Client: The site I'm interested in has a lone aromatic residue, a phenylalanine on a strand. It belongs to a bacterial HicB-like antitoxin, and my binder is an antibody Fv.

Target: MEQGQIAFTAVYLKSESGYIGFVEELPGVNSSGRTLEEARATLQKLAAVVFDEERRESEELIAGKEVVRESFRVPIPRG

Starting heavy chain (HC) and light chain (LC): VH: EVQLQQSGAELVRPGALVKLSCKASGFNPGTELMHWVKQRPEQGLEWIGWILFSIDLEIYDPRFRGKASITADTSSNTAYLQLSSLTSEDAAVYYCATQGLNPRKYQMYWGQGTTLTVSA VL: DIQMTQSPSSLFASLGGKVTITCKASQDIRNLLAWFQHKPGKGPRLLIHYASKLAPGIPSRFSGSGSGRDYSFSISNLEPEDIATYYCLQMFSFSTFGGGTKLEIK

In silico complex, binder last:
């Protein structure tokens, strides 16, 4: 079975001490690193943990309940 | 619900090394960060860094790289702050604090602080 | 690195009054800013997160606003227990505290 993945946009900003990395759609998911590679790796690890927590909490909320699931796309206004 | 118990006051000599501890109860190490913060009376609060216990991932303020080392023991729910090559500038109260990873559930719990004194 | 400029460094105010404290970031921090109350002998207490969201259990006389680089924090109907030092904290990059504001109440 194929591993589940969620697509987001990572942004890396150069800083005096290295790089700031964050998820553009959810900037509260962020990290930093001395190099781009470190910031990327750290952001990927942190994002995976954060999104797994969200999934687990959602599954707890709906456990034992009848639900409808669907794919959902949202157009991004002027961007 | 989260309670943080920090280790007792420390009196150390310049050049020495110290390891401060922060034991958490009610803490979920898989989904919560542990911060360390330095407080000197005339310098205010300074963020040192955080650790995520579950994957041993730590981030430091660049000013504390080489000075501070944050580690964790997941089996005892304890975070540690190690400070090396101590000088009078390291004398401060050090706080630990928890933070949930979910931005919608911002809850932060703080320890009581540990006073570090550096004297000859 | 993100610098946080907090002003004023100290305030004097009257019971029942209102005060406003500001923090200016050196760059856009996407509302990732919190406000804390710190009293001697105690750990800091979270008041506001995400620039304007009241933390659980905090009275509504505390408020926060702002966006981008410019943020404000206010306390209305001042009470004696509000004597403390207040800090902003940006949480966008390496987390940085403002310099703090010491509040005195006459």
């Amino acid at each position: 079975m194929e591993q589940g993945q969620i697509a987001f946009t990572a942004v890396y900003l150069k800083s005096e001490s290295g790089y700031i990395g964050f998820v553009e759609e959810l900037p509260g998911v962020n990290s930093s690193g001395r190099t781009l590679e470190e910031a990327r790796a750290t952001l990927q690890k942190l994002a995976a943990v954060v999104f797994d927590e969200e999934r687990r909490e959602s599954e707890e909320l709906i456990a034992g309940k009848e639900v409808v699931r669907e794919s959902f796309r949202v157009p991004i206004p002027r961007g | 619900e989260v309670q943080l118990q920090q280790s007792g006051a420390e009196l150390v000599r310049p050049g020495a090394l110290v390891k401060l501890s922060c034991k958490a109860s009610g803490f979920n190490p898989g989904t919560e960060l542990m911060h360390w913060v330095k407080q000197r009376p005339e310098q205010g609060l300074e963020w040192i860094g955080w650790i995520l216990f579950s994957i041993d991932l730590e981030i430091y303020d660049p000013r504390f790289r080489g000075k501070a080392s944050i580690t964790a023991d997941t089996s005892s729910n304890t975070a540690y702050l190690q400070l090396s090559s101590l000088t009078s500038e390291d004398a401060a109260v050090y706080y630990c604090a928890t933070q949930g990873l979910n931005p919608r559930k911002y809850q932060m719990y703080w320890g009581q602080g540990t006073t570090l004194t550096v004297s000859a | 690195d993100i610098q946080m400029t907090q002003s004023p460094s100290s305030l004097f105010a009257s019971l029942g009054g209102k005060v406003t404290i500001t923090c200016k970031a050196s760059q856009d921090i996407r509302n990732l800013l919190a406000w804390f109350q710190h009293k001697p002998g105690k750990g800091p207490r979270l008041l506001i997160h995400y620039a304007s969201k009241l933390a659980p259990g905090i009275p509504s006389r505390f408020s926060g606003s702002g966006s981008g680089r410019d943020y404000s924090f206010s306390i209305s109907n001042l009470e004696p227990e509000d004597i403390a030092t207040y800090y902003c904290l940006q949480m966008f990059s390496f987390s940085t505290f403002g310099g703090g504001t010491k509040l005195e109440i006459k």

Consultant: That is target F22, numbering each chain sequentially rather than by an antibody scheme. Every structure and binding outcome here is computed, not measured. LC F92 rests on it and on target I20, while the HC loops follow a helix with hydrophobic L46 and V49 and acidic E53, E54 and E57. Each round is compared with the incumbent, the best design so far.

Client: Is HC L57M/I59T deleterious to binding?

Consultant: No, it is predicted to be neutral, so the starting design stays. Methionine keeps the leucine's packing against target T42 and L46 and adds K45. HC position 59 only grazes target S32 and T42 with either side chain.

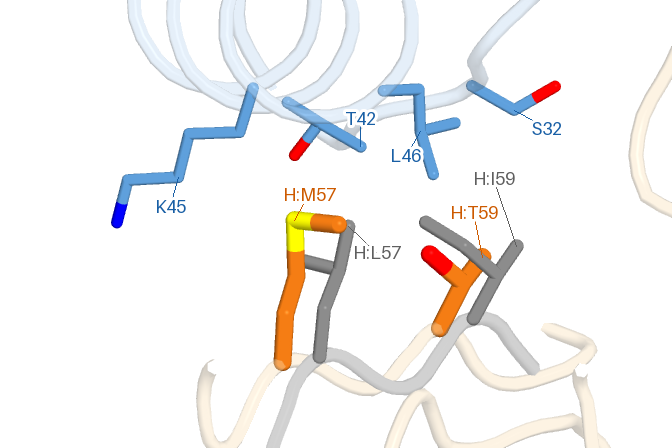
HC L57M/I59T by target S32, T42, K45 and L46, with old side chains gray, new ones orange and target residues blue. These views use one predicted model apiece and draw its polar contacts as dashes; some don't hold up in repeat predictions, and the text doesn't count them.

Client: How would HC T31S/R104P change engagement with the target?

Consultant: It leaves predicted engagement about unchanged, and we keep the incumbent. Serine lies against target E53 as threonine does. Proline gives up the salt bridge to target E54, which suggests that bridge is dispensable here, though HC K105 gains packing on target E57 and may compensate.

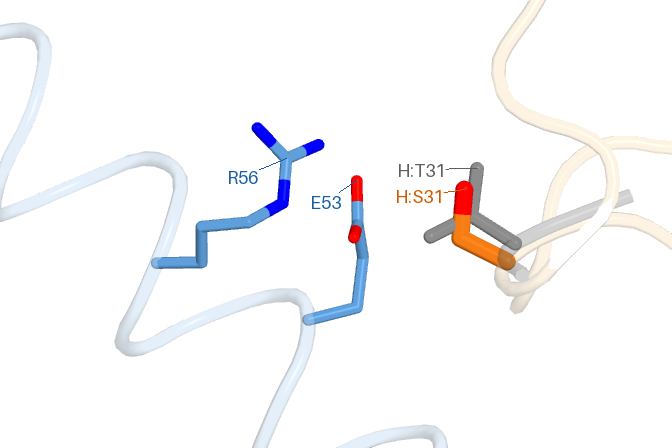
HC T31S by target E53 and R56.

Client: What's the verdict on HC L52I with LC F94W?

Consultant: Neutral in the predictions, so neither is kept. Isoleucine sits more closely against target L46, and the larger tryptophan spreads from target S32 to S17 and G33. The extra contact brings no clear gain.

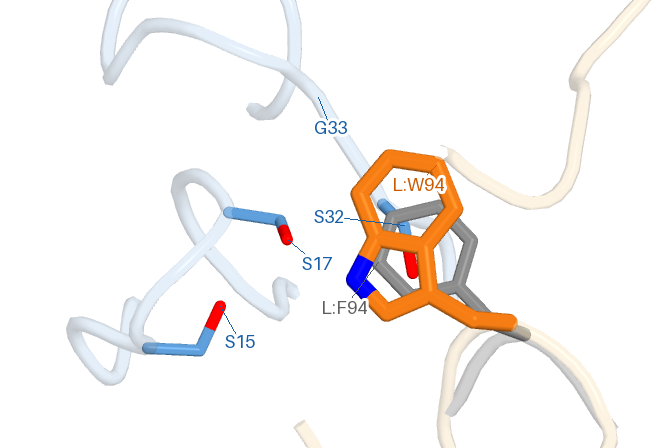
LC F94W by target S15, S17, S32 and G33.

Client: Is LC L32N/F94Y deleterious?

Consultant: No, it is predicted to be highly advantageous and becomes the incumbent. Asparagine trades packing on target P27 and G28 for a hydrogen bond to target N30. Tyrosine still leans on target S32 and adds a backbone hydrogen bond there. LC Y50 takes over P27, and LC R30 moves to target F22. Matching the strand's polar groups plausibly helps, but I can't credit either substitution alone.

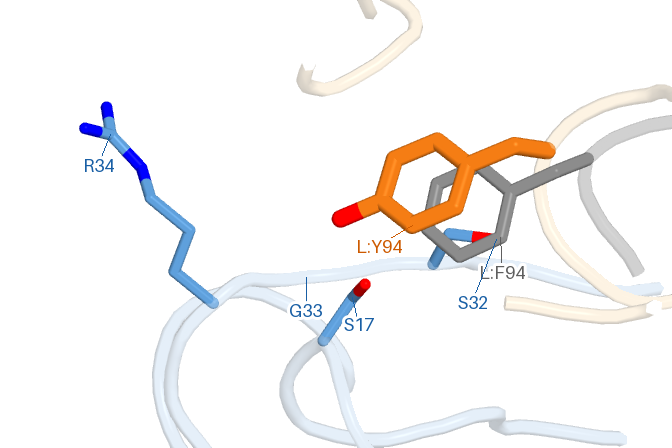
LC F94Y by target S17, S32, G33 and R34.

Client: How would HC T31V/G100I with LC S93N change engagement?

Consultant: It strengthens predicted engagement, and all three carry forward. Asparagine retains the serine's contact with target I20 and adds a hydrogen bond to S32. Valine loosens the contact with target E53, and HC position 100 has no lasting contact before or after, though nearby HC P103 now meets target V50. The new bond is a possible cause, but it isn't isolated.

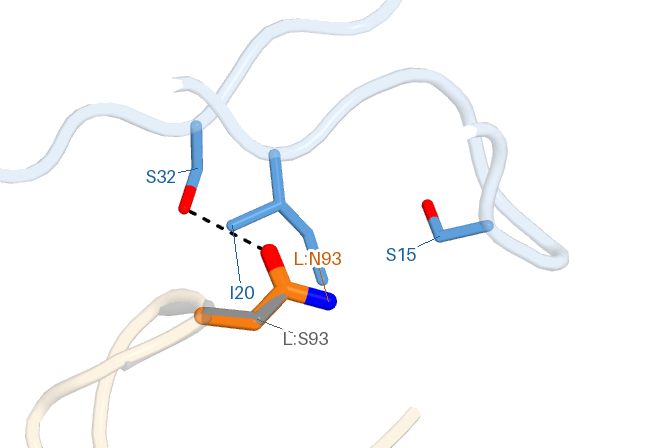
LC S93N by target S15, I20 and S32.

Client: What's the verdict on HC K105H with LC N32T/M91S?

Consultant: Unfavourable, with weaker predicted binding, so the incumbent holds. Histidine, largely uncharged, replaces salt bridges to target E53 and E57 with a hydrogen bond to E57. Threonine loses the bond to target N30. LC S91 gains a backbone bond to N30, apparently not enough to compensate.

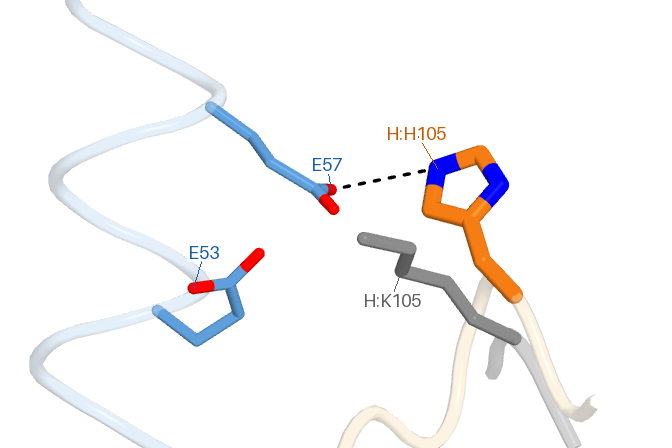
HC K105H by target E53 and E57.

Client: Is HC G30L/K105R with LC Y94L deleterious?

Consultant: Yes, it is predicted to be, and we drop it. Arginine preserves the salt bridges to target E53 and E57, and LC L94 preserves the packing and backbone bond at target S32. HC L30 loses only a faint touch on target V49. These contacts don't explain the decline.

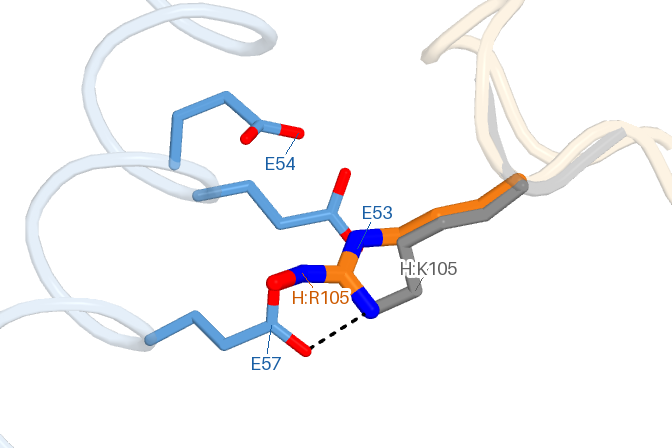
HC K105R by target E53, E54 and E57.

Client: How would HC K105L with LC F92Y/Y94N change engagement?

Consultant: It weakens modelled engagement, so the incumbent stays. Leucine lies against target E53 and E57 but cannot pair with their charges. LC Y92 keeps target I20 and N30 while losing L13 and F22, perhaps because a hydroxyl suits that greasy patch poorly. LC N94 hydrogen-bonds to target S32 without the ring's packing.

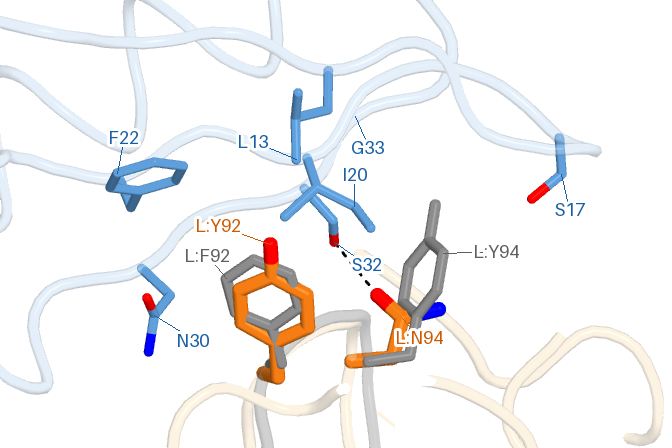
LC F92Y/Y94N by target L13, I20, F22, N30 and S32.

Client: What's the verdict on HC R104F/K105P?

Consultant: Very unfavourable, with much weaker predicted binding, and it is discarded. The salt bridges from these positions to target E53, E54 and E57 all vanish. Phenylalanine settles on target P27, and proline makes no lasting contact. Removing both positive charges probably leaves the acidic patch poorly matched, and proline may also distort the loop.

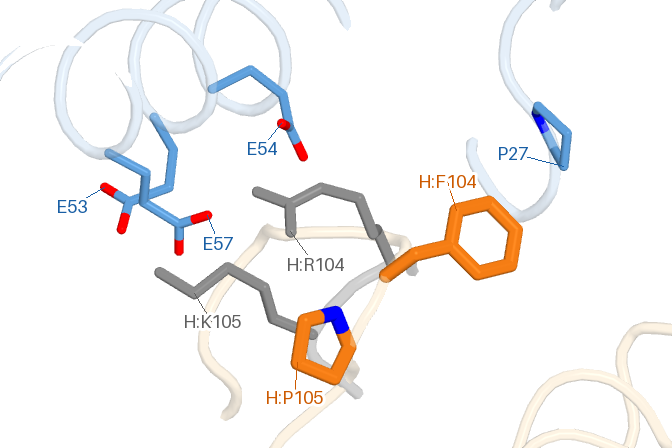
HC R104F/K105P by target P27, E53, E54 and E57.

Client: Is HC L101R with LC F92V/Y94H deleterious?

Consultant: Yes, severely in the predictions, so we keep the incumbent. No reliable binding arrangement emerges, leaving the new contacts unknown. I suspect a charge fits badly where leucine covers target L46, V49 and V50, and valine is too small to span target L13, I20 and F22. Histidine also replaces the tyrosine at target S32.

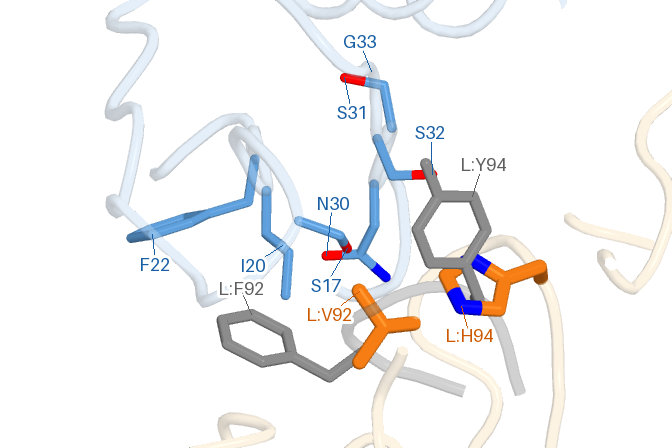
LC F92V/Y94H by target I20, F22, N30 and S32.

Client: How would HC L52T with LC R30L/N32G change engagement?

Consultant: It greatly weakens predicted engagement and is not kept. Glycine has no side chain to bond with target N30, and LC F92 loses its contact there too, which may be the main cost. Leucine rests on target F22 as arginine does, while threonine drops marginal contacts with target L46 and V49.

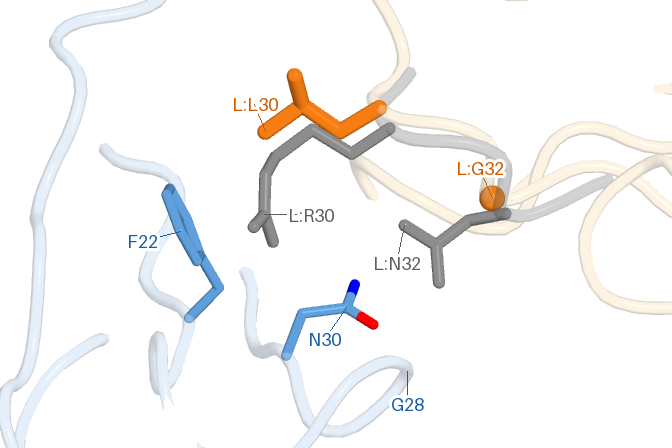
LC R30L/N32G by target F22, G28 and N30.

Client: What's the verdict on HC L101F with LC R30L/Y94K?

Consultant: Strongly unfavourable for predicted binding, so the incumbent stands. Phenylalanine still covers target L46, V49 and V50, LC L30 adds target P27, and lysine bonds to target S17 but stops packing on S32. The binder shifts, pulling HC W50 off target L46 and HC I55 off K45. The bulkier ring could be responsible, but so could either LC substitution.

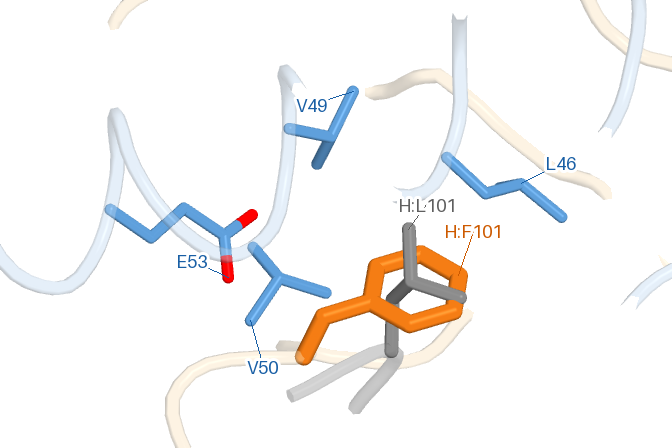
HC L101F by target L46, V49, V50 and E53.

Client: Is HC I55W with LC M91A/N93T deleterious?

Consultant: Yes, it is predicted to be very deleterious, and we set it aside. Tryptophan keeps the contact with target K45, threonine keeps those with I20 and S32, and alanine gains a backbone bond to N30. HC N102 loses its bond to target E53, but the contacts hardly account for so large a drop.

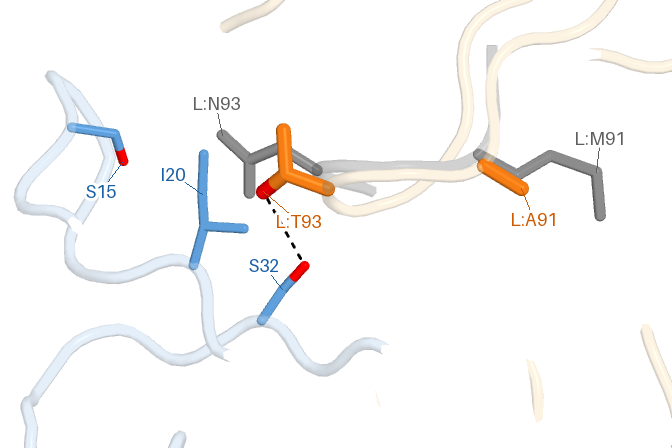
LC M91A/N93T by target S15, I20 and S32.

Client: How would HC R104G with LC Y94R change engagement?

Consultant: It sharply weakens predicted engagement, leaving the incumbent in place. The complex has no dependable placement. Glycine cannot bridge to target E54 and E57, and arginine would replace the ring at target S32 with a positive charge near target R34. Since an earlier variant tolerates losing HC R104, that loss may not be the whole explanation.

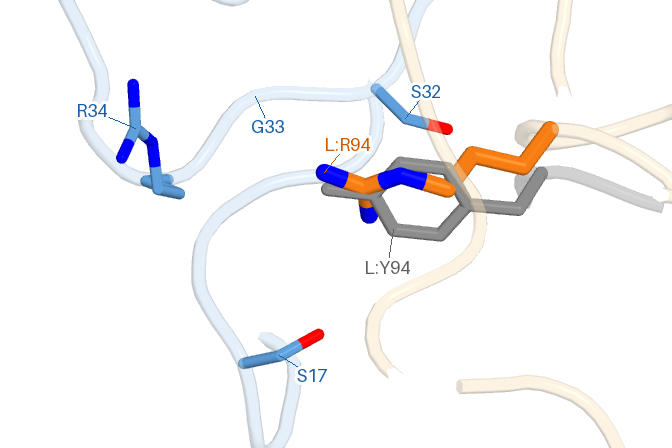
LC Y94R, laid onto the earlier design's pose, by target S17, S32, G33 and R34.

Client: What's the verdict on HC G30R/F53P with LC M91T?

Consultant: Favourable: predicted binding improves, and this is the new incumbent. Where glycine merely brushes target V49, arginine forms salt bridges with D52 and E53, despite sitting near positive R56. HC position 53 stays off the target, and LC position 91 still only skims target N30. The added charge pairing is the likeliest reason, though it isn't tested alone.

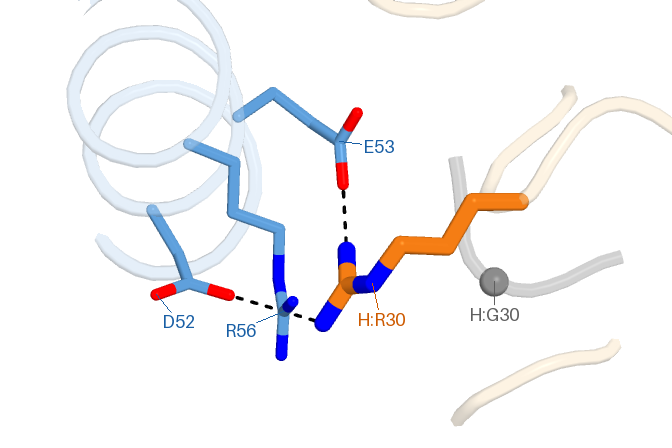
HC G30R by target D52, E53 and R56, with the old binder laid onto the new pose.

Client: Is HC N102S/P103L with LC N93G deleterious?

Consultant: No, it is neutral as modelled, so the incumbent remains. Serine keeps the hydrogen bond to target E57, and leucine extends from V50 to E54. HC R104 takes over the E57 salt bridge from HC K105. Glycine gives up the bond to target S32 and most contact with I20, so either those are dispensable or the gains offset them.

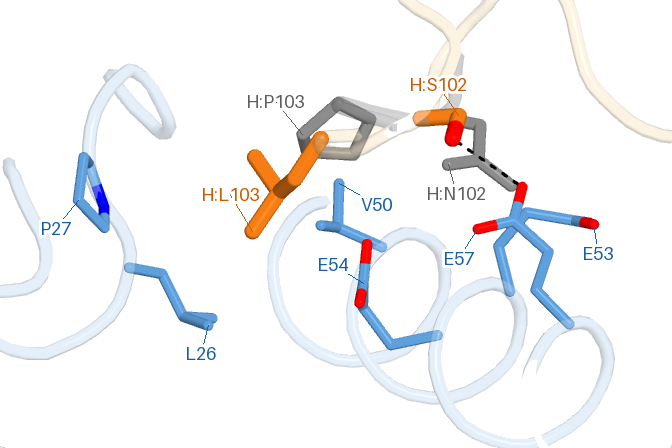
HC N102S/P103L by target V50, E53, E54 and E57.

Client: How would HC L57T with LC N32Q/F92Y change engagement?

Consultant: It weakens predicted engagement and is rejected. Glutamine maintains the bond to target N30, but the shorter threonine withdraws from target L46 and loosens on K45. Tyrosine again loses target L13 and F22, though it gains a backbone bond to N30. Reduced hydrophobic packing is a reasonable explanation.

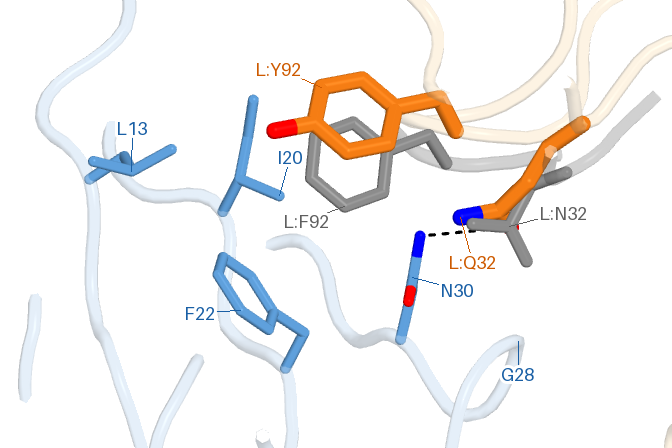
LC N32Q/F92Y by target L13, I20, F22, G28 and N30.

Client: Which design is best overall?

Consultant: The one carrying HC G30R/T31V/F53P/G100I and LC L32N/M91T/S93N/F94Y. Its predicted binding is far better than the start's, with a confidently modelled interface.

Its sequence: VH: EVQLQQSGAELVRPGALVKLSCKASGFNPRVELMHWVKQRPEQGLEWIGWILPSIDLEIYDPRFRGKASITADTSSNTAYLQLSSLTSEDAAVYYCATQILNPRKYQMYWGQGTTLTVSA VL: DIQMTQSPSSLFASLGGKVTITCKASQDIRNNLAWFQHKPGKGPRLLIHYASKLAPGIPSRFSGSGSGRDYSFSISNLEPEDIATYYCLQTFNYSTFGGGTKLEIK

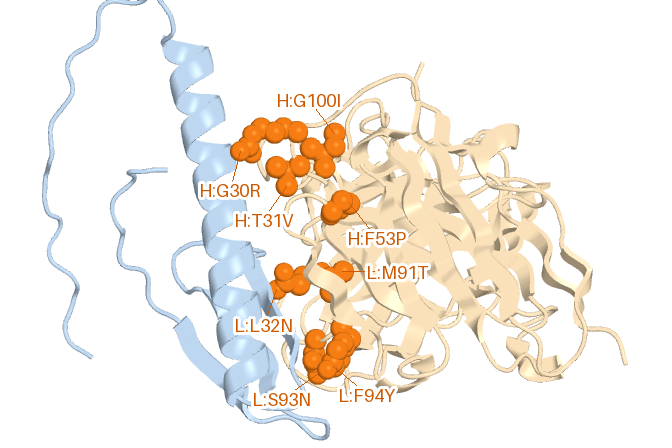
The final complex, target pale blue and binder pale orange, with side chains that differ from the start as orange spheres.

Client: So what does this target want from a binder?

Consultant: Along the strands, the predictions favour phenylalanine at LC 92 over target L13, I20 and F22, flanked by hydrogen bonding: asparagine at LC 32 for target N30, and tyrosine at LC 94 for target S32. Asparagine at LC 93 also fits but seems more replaceable.

On the helix, they favour hydrophobic side chains such as HC W50, I55, L57 and L101 across target K45, L46, V49 and V50. Beside these belong positive charges, with HC R30 facing target D52 and E53, and HC R104 and K105 facing E54 and E57.

They disfavour variants that remove both of those last charges, shrink LC 32, replace LC F92, or put a positive charge at HC 101 or LC 94. Substitutions arrive in groups throughout, so each preference is an inference, and extra contact alone does not ensure better predicted binding.